Nanobody variants against the nucleoid-associated protein H0W96_08960

The target is H0W96_08960, a bacterial nucleoid-associated protein. Its binding site is largely helical and rich in methionine, leucine and glutamine, and it extends into a glycine-rich stretch near the end of the chain. All structures here are predictions, and every verdict on binding is computed from the modelled interface rather than measured.

Target sequence: MPQPNMNQMMQQVQKMQKDMMAAQEQLANETVSSSAGGGMVTVTVTGDLVVKDIKIDPQAIDPEDPELLQDMVLAAVNEAIRQAQEMAANKMGGLTGGLDLGGLGGLGLGM

Starting nanobody sequence: EVQLVESGGGLVQPGGSLTLSCAASGFPVLLYVIAWYRQAPGKKRELVAGILPGGKPFYMDSVKGRFTISRDNAKNSVYLQMNSLRAEDTAVYYCARLDLVELVLGGIKHWGQGTLVTVSS

Predicted complex (target, then binder):
């Protein structure tokens, strides 16, 4: 099979790189939320995995049982992070799924 | 601060296996190209294998079928399973964070410290 034209390969790589950078920027502004305790604790996480917000219903605050609130926060944070990771993986997978790296064997293998 | 820390290197007999780990901090590995390079004494550093942000792995011909790369997003880590090791696999192995331009043109800015793999009878 003939090797692709170097200019065409570089244009494809540069376009995919631009799309990846745009997706990373979009993920920083996209969010997912997860709740625990029937909605008493809600955590919001960005697509680049930054915890943006934690909202706690005042009725979830019991000074006599702080471990219950701690458990609800832990559950909501972990689930929100899991959902954010899934969203990010799906977005990045859609961008790089068409990249043919078989042609890299003859190129300057980055350093 | 971006950091990558390799581990798992050691001395192994030909035909043996090792698993290398790359623990990353300061960025989520799932958003970047993570690749393994190696450098044998007196040789230039060369690409071995990598994993794209979407999870698709790629391998150089010299290791295809013997090495397997994987990623654990929750641990923010990438692994290189090396099977059927040969003397020519002896090298310091580095993990790196790359974008696609760096993969093609070089100029990689983010390297780990390296882990030594020695394959010897």
């Amino acid at each position: 099979m003939p090797q692709p034209n170097m200019n065409q390969m570089m244009q494809q790589v540069q376009k995919m790189q631009k799309d990846m950078m745009a997706a990373q920027e979009q993920l920083a502004n996209e969010t997912v939320s997860s709740s625990a305790g029937g909605g008493m604790v809600t955590v919001t996480v960005t697509g680049d995995l930054v915890v943006k917000d934690i909202k706690i219903d005042p009725q979830a605050i019991d000074p006599e049982d702080p471990e219950l609130l701690q458990d609800m926060v832990l559950a909501a944070v972990n689930e929100a992070i899991r959902q954010a990771q899934e969203m990010a993986a799906n977005k990045m997978g859609g961008l790089t799924g068409g990249l043919d790296l078989g042609g890299l064997g003859g190129l300057g293998l980055g350093m | 601060e971006v950091q990558l820390v390799e581990s798992g290197g050691g001395l192994v007999q030909p035909g043996g296996s090792l698993t290398l780990s790359c623990a990353a901090s300061g960025f989520p590995v799932l958003l970047y190209v993570i690749a393994w390079y190696r450098q044998a004494p007196g040789k230039k550093r060369e690409l071995v294998a990598g994993i794209l942000p979407g999870g698709k792995p790629f391998y150089m011909d010299s290791v295809k079928g013997r090495f397997t790369i994987s990623r654990d997003n929750a641990k923010n880590s990438v692994y290189l399973q090396m099977n059927s090791l040969r003397a020519e696999d002896t090298a310091v192995y580095y993990c790196a964070r790359l974008d696609l331009v760096e993969l093609v043109l070089g100029g990689i800015k983010h390297w780990g410290q390296g882990t030594l793999v020695t394959v010897s009878s």

Numbering is sequential along each chain, and residues belong to the binder unless marked as the target's. Each design is compared with the parent sequence, the best-ranked sequence up to that point.

Design 1. K56M/G106V changes K56 in CDR2, which hydrogen-bonds to the backbone of target L99, and G106 in CDR3, which grazes target G110 and M111. As a result, much of the predicted affinity is lost, and the starting sequence remains the parent. No reliable pose emerges. Methionine cannot replace lysine as a side-chain hydrogen-bond donor, and valine restricts a backbone that glycine leaves flexible, so either change could be responsible.

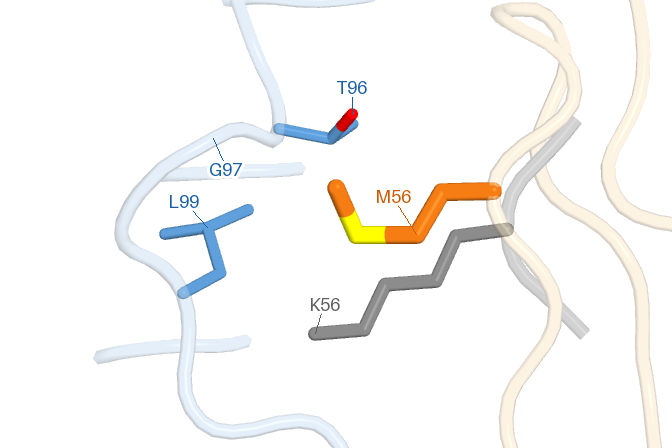
K56M is shown beside target T96, G97 and L99, with the old side chain in gray, the new one in orange and target residues in blue. Only one of the repeated predictions is pictured each time, with dashes for its possible hydrogen bonds; the text counts only contacts that most of the models share.

Design 2. G54N/V101R replaces G54 in CDR2, which lightly contacts target A89, M92, G93 and T96, and V101 in CDR3, which rests against target Q17. In short, predicted binding is far worse, and neither change is kept. The binder cannot be placed with confidence. Asparagine may crowd the target helix beside position 54, or the long, charged arginine may fit poorly near target Q17.

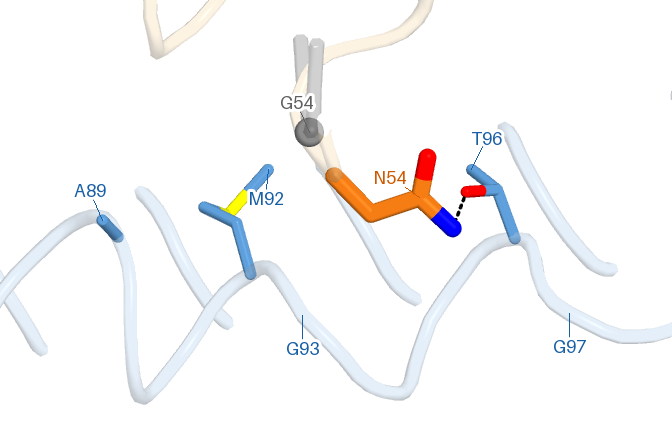
G54N is shown with target A89, M92, G93, T96 and G97.

Design 3. L31Y/Y32S alters adjacent CDR1 residues. L31 makes a backbone hydrogen bond to target Q24 and lies against target D48 and M92, while Y32 only brushes target Q24. The pair yields a binder expected to grip far less firmly than the parent sequence, which stands. With no dependable pose, the cause is uncertain, but both added bulk at 31 and the missing ring at 32 are plausible.

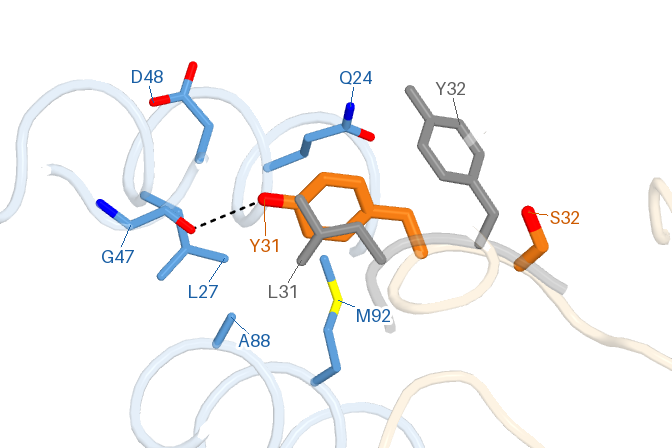
L31Y/Y32S is shown with target Q24, L27, D48 and M92 among the surrounding residues.

Design 4. L30F/I108F puts aromatic rings in place of L30 in CDR1, which contacts target Q85 and A88, and I108 in CDR3, which contacts target M111. With both in place, the nanobody is predicted to bind more loosely, and the pair is dropped. F30 meets target L49 and A88, but F108 finds no lasting partner. Although V104 gains target L107, R45 and G107 lose target M111 and K56 loses its hydrogen bond. A weaker hold on the target's tail may explain the decline.

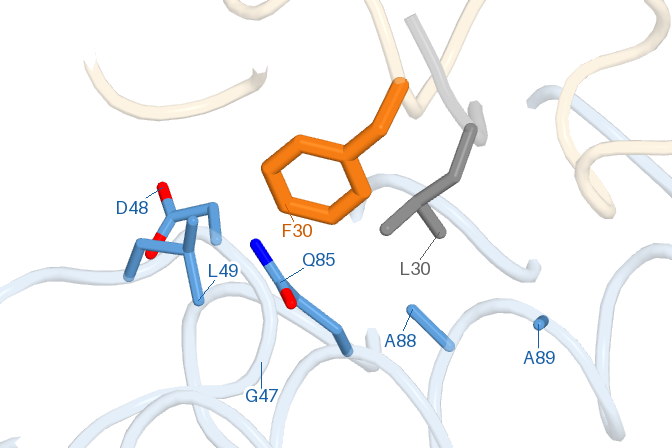
L30F is shown near target L49, Q85, A88 and A89.

Design 5. L31S/L103W shrinks L31, the neighbour of target Q24, D48 and M92, and enlarges L103 in CDR3, which skims target L101, G108, L109 and G110. The combination appears highly detrimental to predicted binding and is not carried forward. The prediction settles on no clear pose. Serine may give up useful nonpolar contact, or tryptophan may be too large for its space.

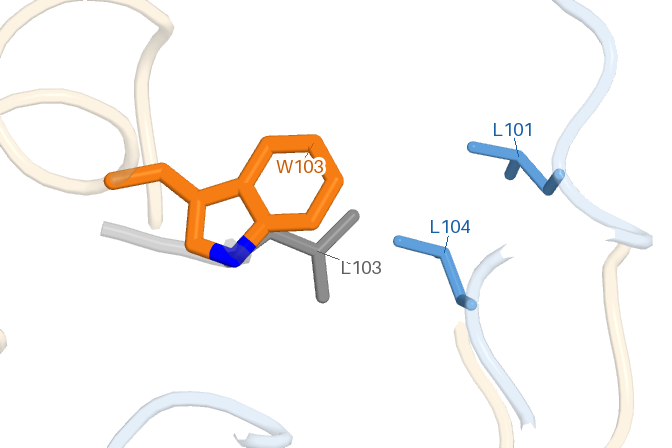
L103W is laid onto the earlier design's pose, beside target L101 and L104.

Design 6. V33I/L105W enlarges V33 in CDR1, which has no consistent target contact, and L105 in CDR3, which sits against target M10. The model estimates that the pair boosts binding, and this design becomes the parent sequence. I33 still has no stable partner on the target, whereas W105 spans target M10 and V13. Y32 also settles onto target Q24, while V104 leaves target M10. The broad indole may cover this nonpolar helix face better, although isoleucine could contribute indirectly by adjusting CDR1.

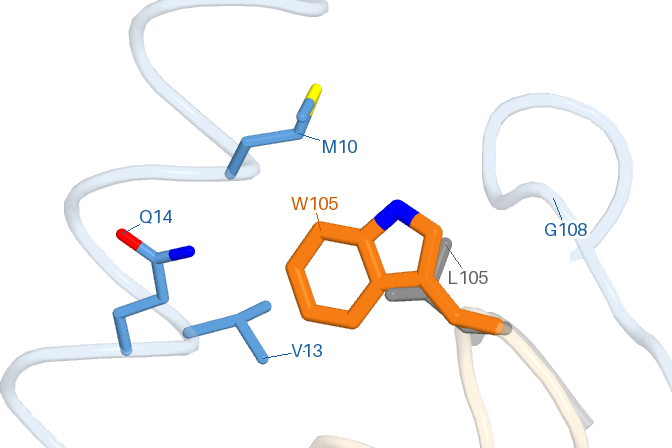
L105W is shown with target M10, V13, Q14 and G108.

Design 7. L30I/Y32F moves the branch point of L30, which contacts target Q85 and A88, and removes the hydroxyl of Y32, which lies against target Q24. Predicted affinity is lost as a result, so the parent sequence is unchanged. I30 keeps both partners and adds target A89, but F32 retains only a glancing contact with target Q24. The hydroxyl may help seat the ring beside this polar residue, though a cost from isoleucine cannot be excluded.

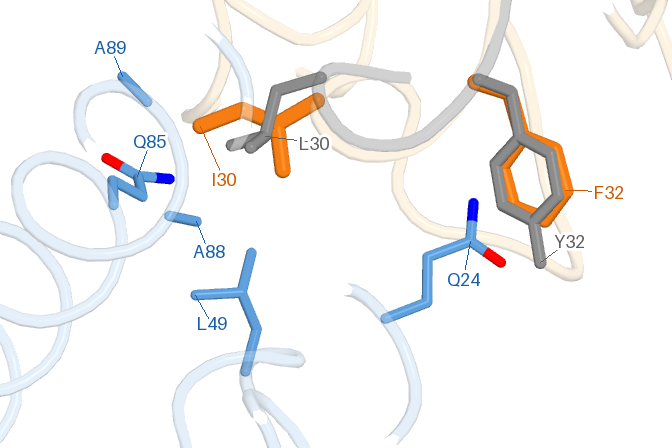
L30I/Y32F is shown with target Q24, L49, Q85, A88 and A89.

Design 8. V101E/V104I changes two CDR3 valines, the first touching target Q17 and the second target V13 and L107. In a word, the predicted effect is neutral, and the parent sequence stays. E101 still meets target Q17, and I104 keeps target V13 while forming a backbone hydrogen bond with target G110. Elsewhere, L100 trades target M20 for target V13, and L47 replaces R45 against target M111. These gains and losses probably offset one another.

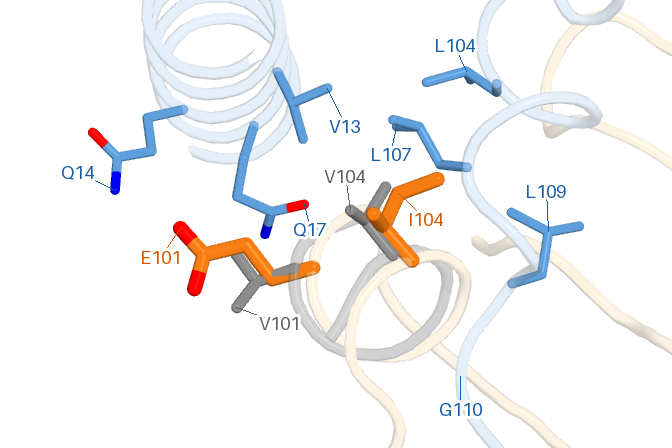
V101E/V104I is shown near target V13, Q17, L107 and G110.

Design 9. D99P/I108G replaces two CDR3 residues, D99 against target Q17 and I108 against target M111. The resulting binder is expected to grip about as firmly as the parent sequence and does not displace it. P99 scarcely reaches target Q17, and G108 makes no persistent contact. V101 gains a backbone hydrogen bond to target Q17, which may compensate for lost packing there. R45 and L47 also release target M111 and L109, respectively, suggesting that some contacts at the tip of the tail are dispensable.

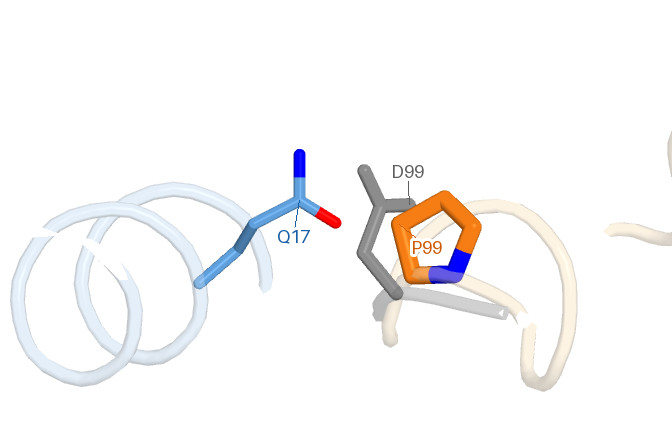
D99P is shown beside target Q17.

Design 10. Y32T exchanges the tyrosine lying against target Q24 for a short, branched residue. Once this change is made, the nanobody is predicted to bind far more loosely, so Y32 is retained. No trustworthy pose remains. Threonine offers a hydroxyl but lacks the reach and flat surface of tyrosine. Together with the paired serine and phenylalanine changes, this suggests that the position is best served by the whole tyrosine side chain.

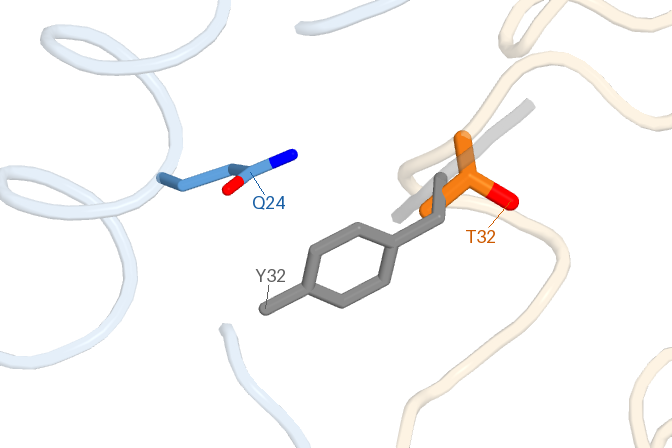
Y32T is shown beside target Q24.

Design 11. E102R/L103M reverses the charge of E102 in CDR3, which grazes target G110, and replaces L103, now in contact with target L101 and L109. The pair appears detrimental to modelled binding and is set aside. R102 remains at the fringe, while M103 keeps target L101 and adds a backbone hydrogen bond with target G110. P53 and V104 gain contacts, but L47 loses target L109 and L100 loses target M20. This mixed exchange does not clearly explain the result.

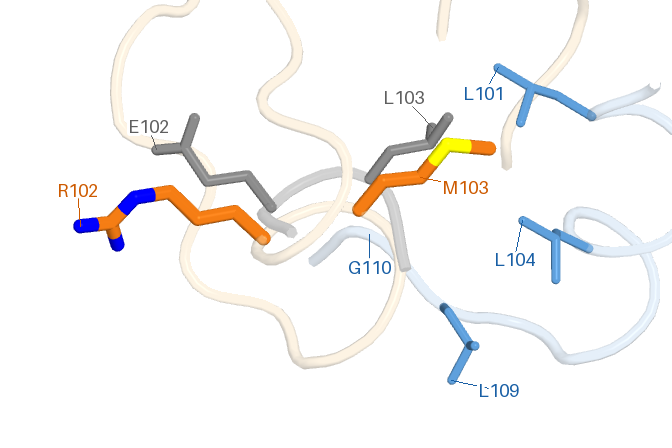
E102R/L103M is shown with target L101, L104, L109 and G110.

Design 12. E102K reverses the same charge on its own, at a residue that only just reaches target G110. The model estimates that binding is greatly diminished, and E102 stays. The complex has no well-defined pose, and the glutamate's slight contact cannot account for so large an effect. Since the arginine design also ranks lower, the negative charge may help maintain the shape of CDR3, or a positive charge may disturb it.

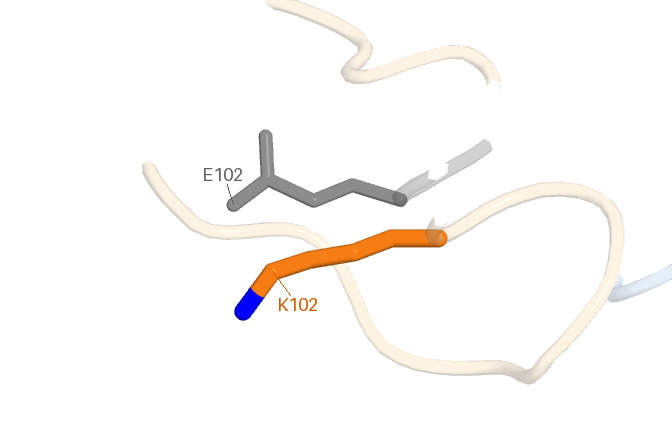
E102K is shown with no target residue close enough to be drawn.

Design 13. K56P/L103Q replaces K56, hydrogen-bonded to the backbone of target L99, and L103, which rests on target L101 and L109. As a result, predicted affinity falls, and the parent sequence is kept. P56 merely brushes target T96, and Q103 has no stable contact. The pose shifts, with Y37, F58 and L98 engaging target L109 as L31, Y32 and D99 lose packing contacts. Proline's inability to donate a hydrogen bond and glutamine's poor match to a leucine patch are both likely costs.

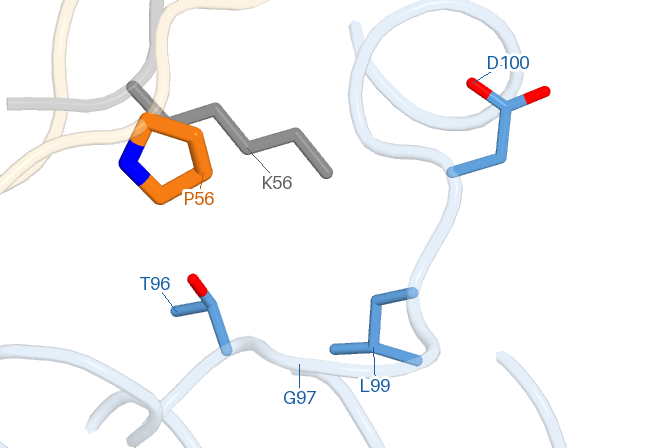
K56P is shown with target T96, G97, L99 and D100.

Design 14. F58N substitutes a small amide for the CDR2 ring that leans on target L101. In a word, predicted binding is better, and F58N joins V33I/L105W in the parent sequence. N58 still contacts target L101 and now hydrogen-bonds to its backbone. I33 and L47 also close in on that leucine and P53 gains target T96, while L30, L31 and R45 give up some contact. The smaller, polar side chain probably satisfies an exposed backbone group while leaving room for its nonpolar neighbours.

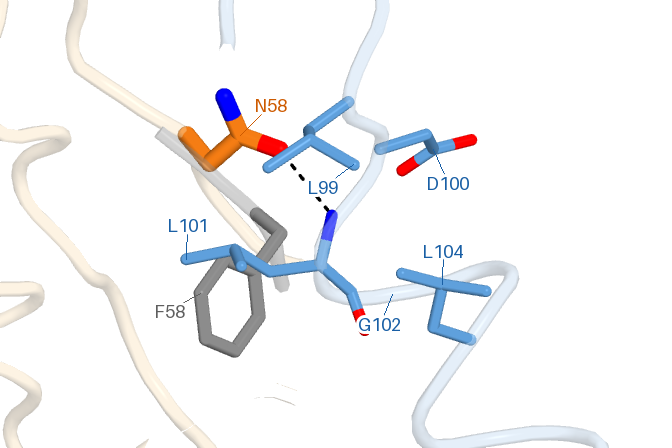
F58N is shown with target L99, D100, L101, G102 and L104.

Design 15. L103F/W105L enlarges L103, now against target L101, L104 and G105, and restores leucine in place of W105, which covers target M10, V13, L109 and M111. This yields a binder predicted to grip more firmly, and it becomes the parent sequence. F103 keeps the same partners, whereas L105 touches only target M10. I33 and L100 also lose packing against target L101 and Q17, respectively, so the contacts alone do not explain the gain. Phenylalanine may fill the space beside target G105 more fully, but neither change is tested alone.

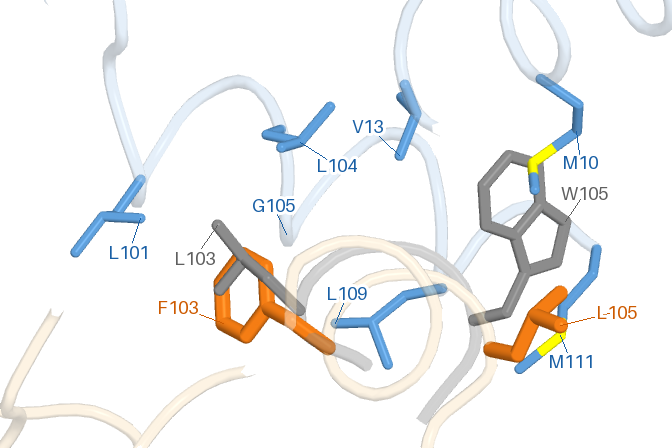
L103F/W105L is shown near target M10, V13, L101, L104 and G105.

Design 16. L30Y/I33L changes L30, which contacts target L49, Q85 and A88, and I33, which now contacts target M20. With these changes, the nanobody is predicted to bind far more loosely, and both are discarded. Y30 keeps its partners and adds a hydrogen bond to the backbone of target G47. L33 switches to target L101, which L52 no longer contacts. Disturbed packing around that leucine may outweigh the new bond, or a ring may suit position 30 poorly, as design 4 also allows.

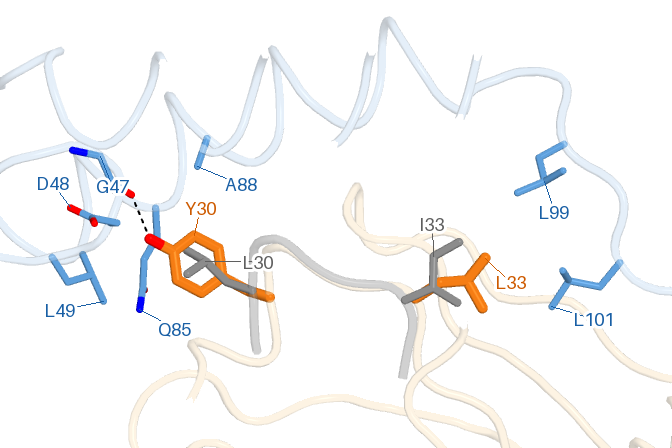
L30Y/I33L is shown near target G47, L49, Q85, A88 and L101.

Design 17. N58D places a negative charge at the residue that contacts target L101 and hydrogen-bonds to its backbone. The change appears largely inconsequential for predicted binding, and N58 is retained. D58 preserves both interactions, although it sits near the like-charged target D100, and K56 loses its hydrogen bond to the backbone of target G97. Small size and the ability to accept a hydrogen bond thus seem to matter more here than charge.

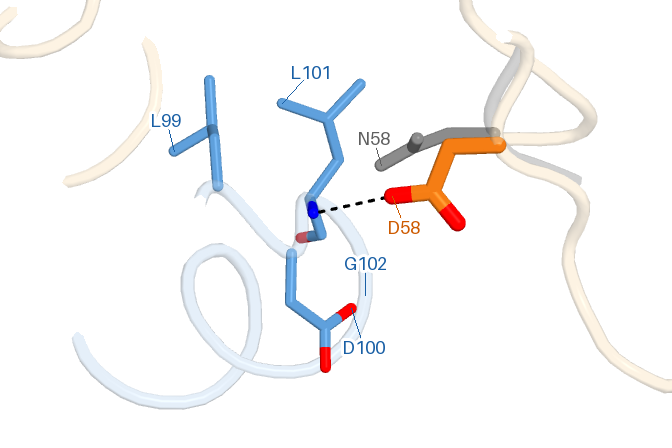
N58D is shown with target L99, D100, L101 and G102.

The best sequence overall is design 15. It differs from the start by V33I/F58N/L103F, has a confidently modelled interface and is predicted to bind far better than the starting nanobody.

Final sequence: EVQLVESGGGLVQPGGSLTLSCAASGFPVLLYIIAWYRQAPGKKRELVAGILPGGKPNYMDSVKGRFTISRDNAKNSVYLQMNSLRAEDTAVYYCARLDLVEFVLGGIKHWGQGTLVTVSS

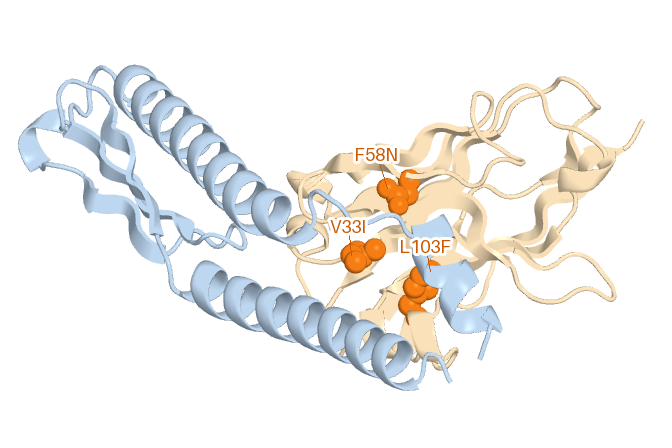
The whole final complex is shown with the target in pale blue, the binder in pale orange and the side chains that differ from the start as orange spheres.

The predictions favor a binder that surrounds target L101 with nonpolar side chains, here L47, L52, L98 and F103, and meets its backbone with a small hydrogen-bond acceptor, asparagine or aspartate, at 58. Further nonpolar contact comes from I33, P53 and L100 at target M20, and from V104 and L105 at target M10. The polar anchors are target Q17, hydrogen-bonded by D99 and L100, and target Q24, held by L31 and Y32. Single changes support tyrosine at 32, a small polar residue at 58 and glutamate at 102, whereas I33 and F103 are supported only as members of pairs.

The predictions most clearly disfavor threonine at 32 and lysine at 102. Paired changes also argue, less directly, against rings at 30, replacing L31 or K56, adding side chains at G54 or G106, and tryptophan or glutamine at 103. Contact with target M111 seems optional, since the best design does without it, and an extra hydrogen bond does not reliably improve predicted binding when packing is lost elsewhere.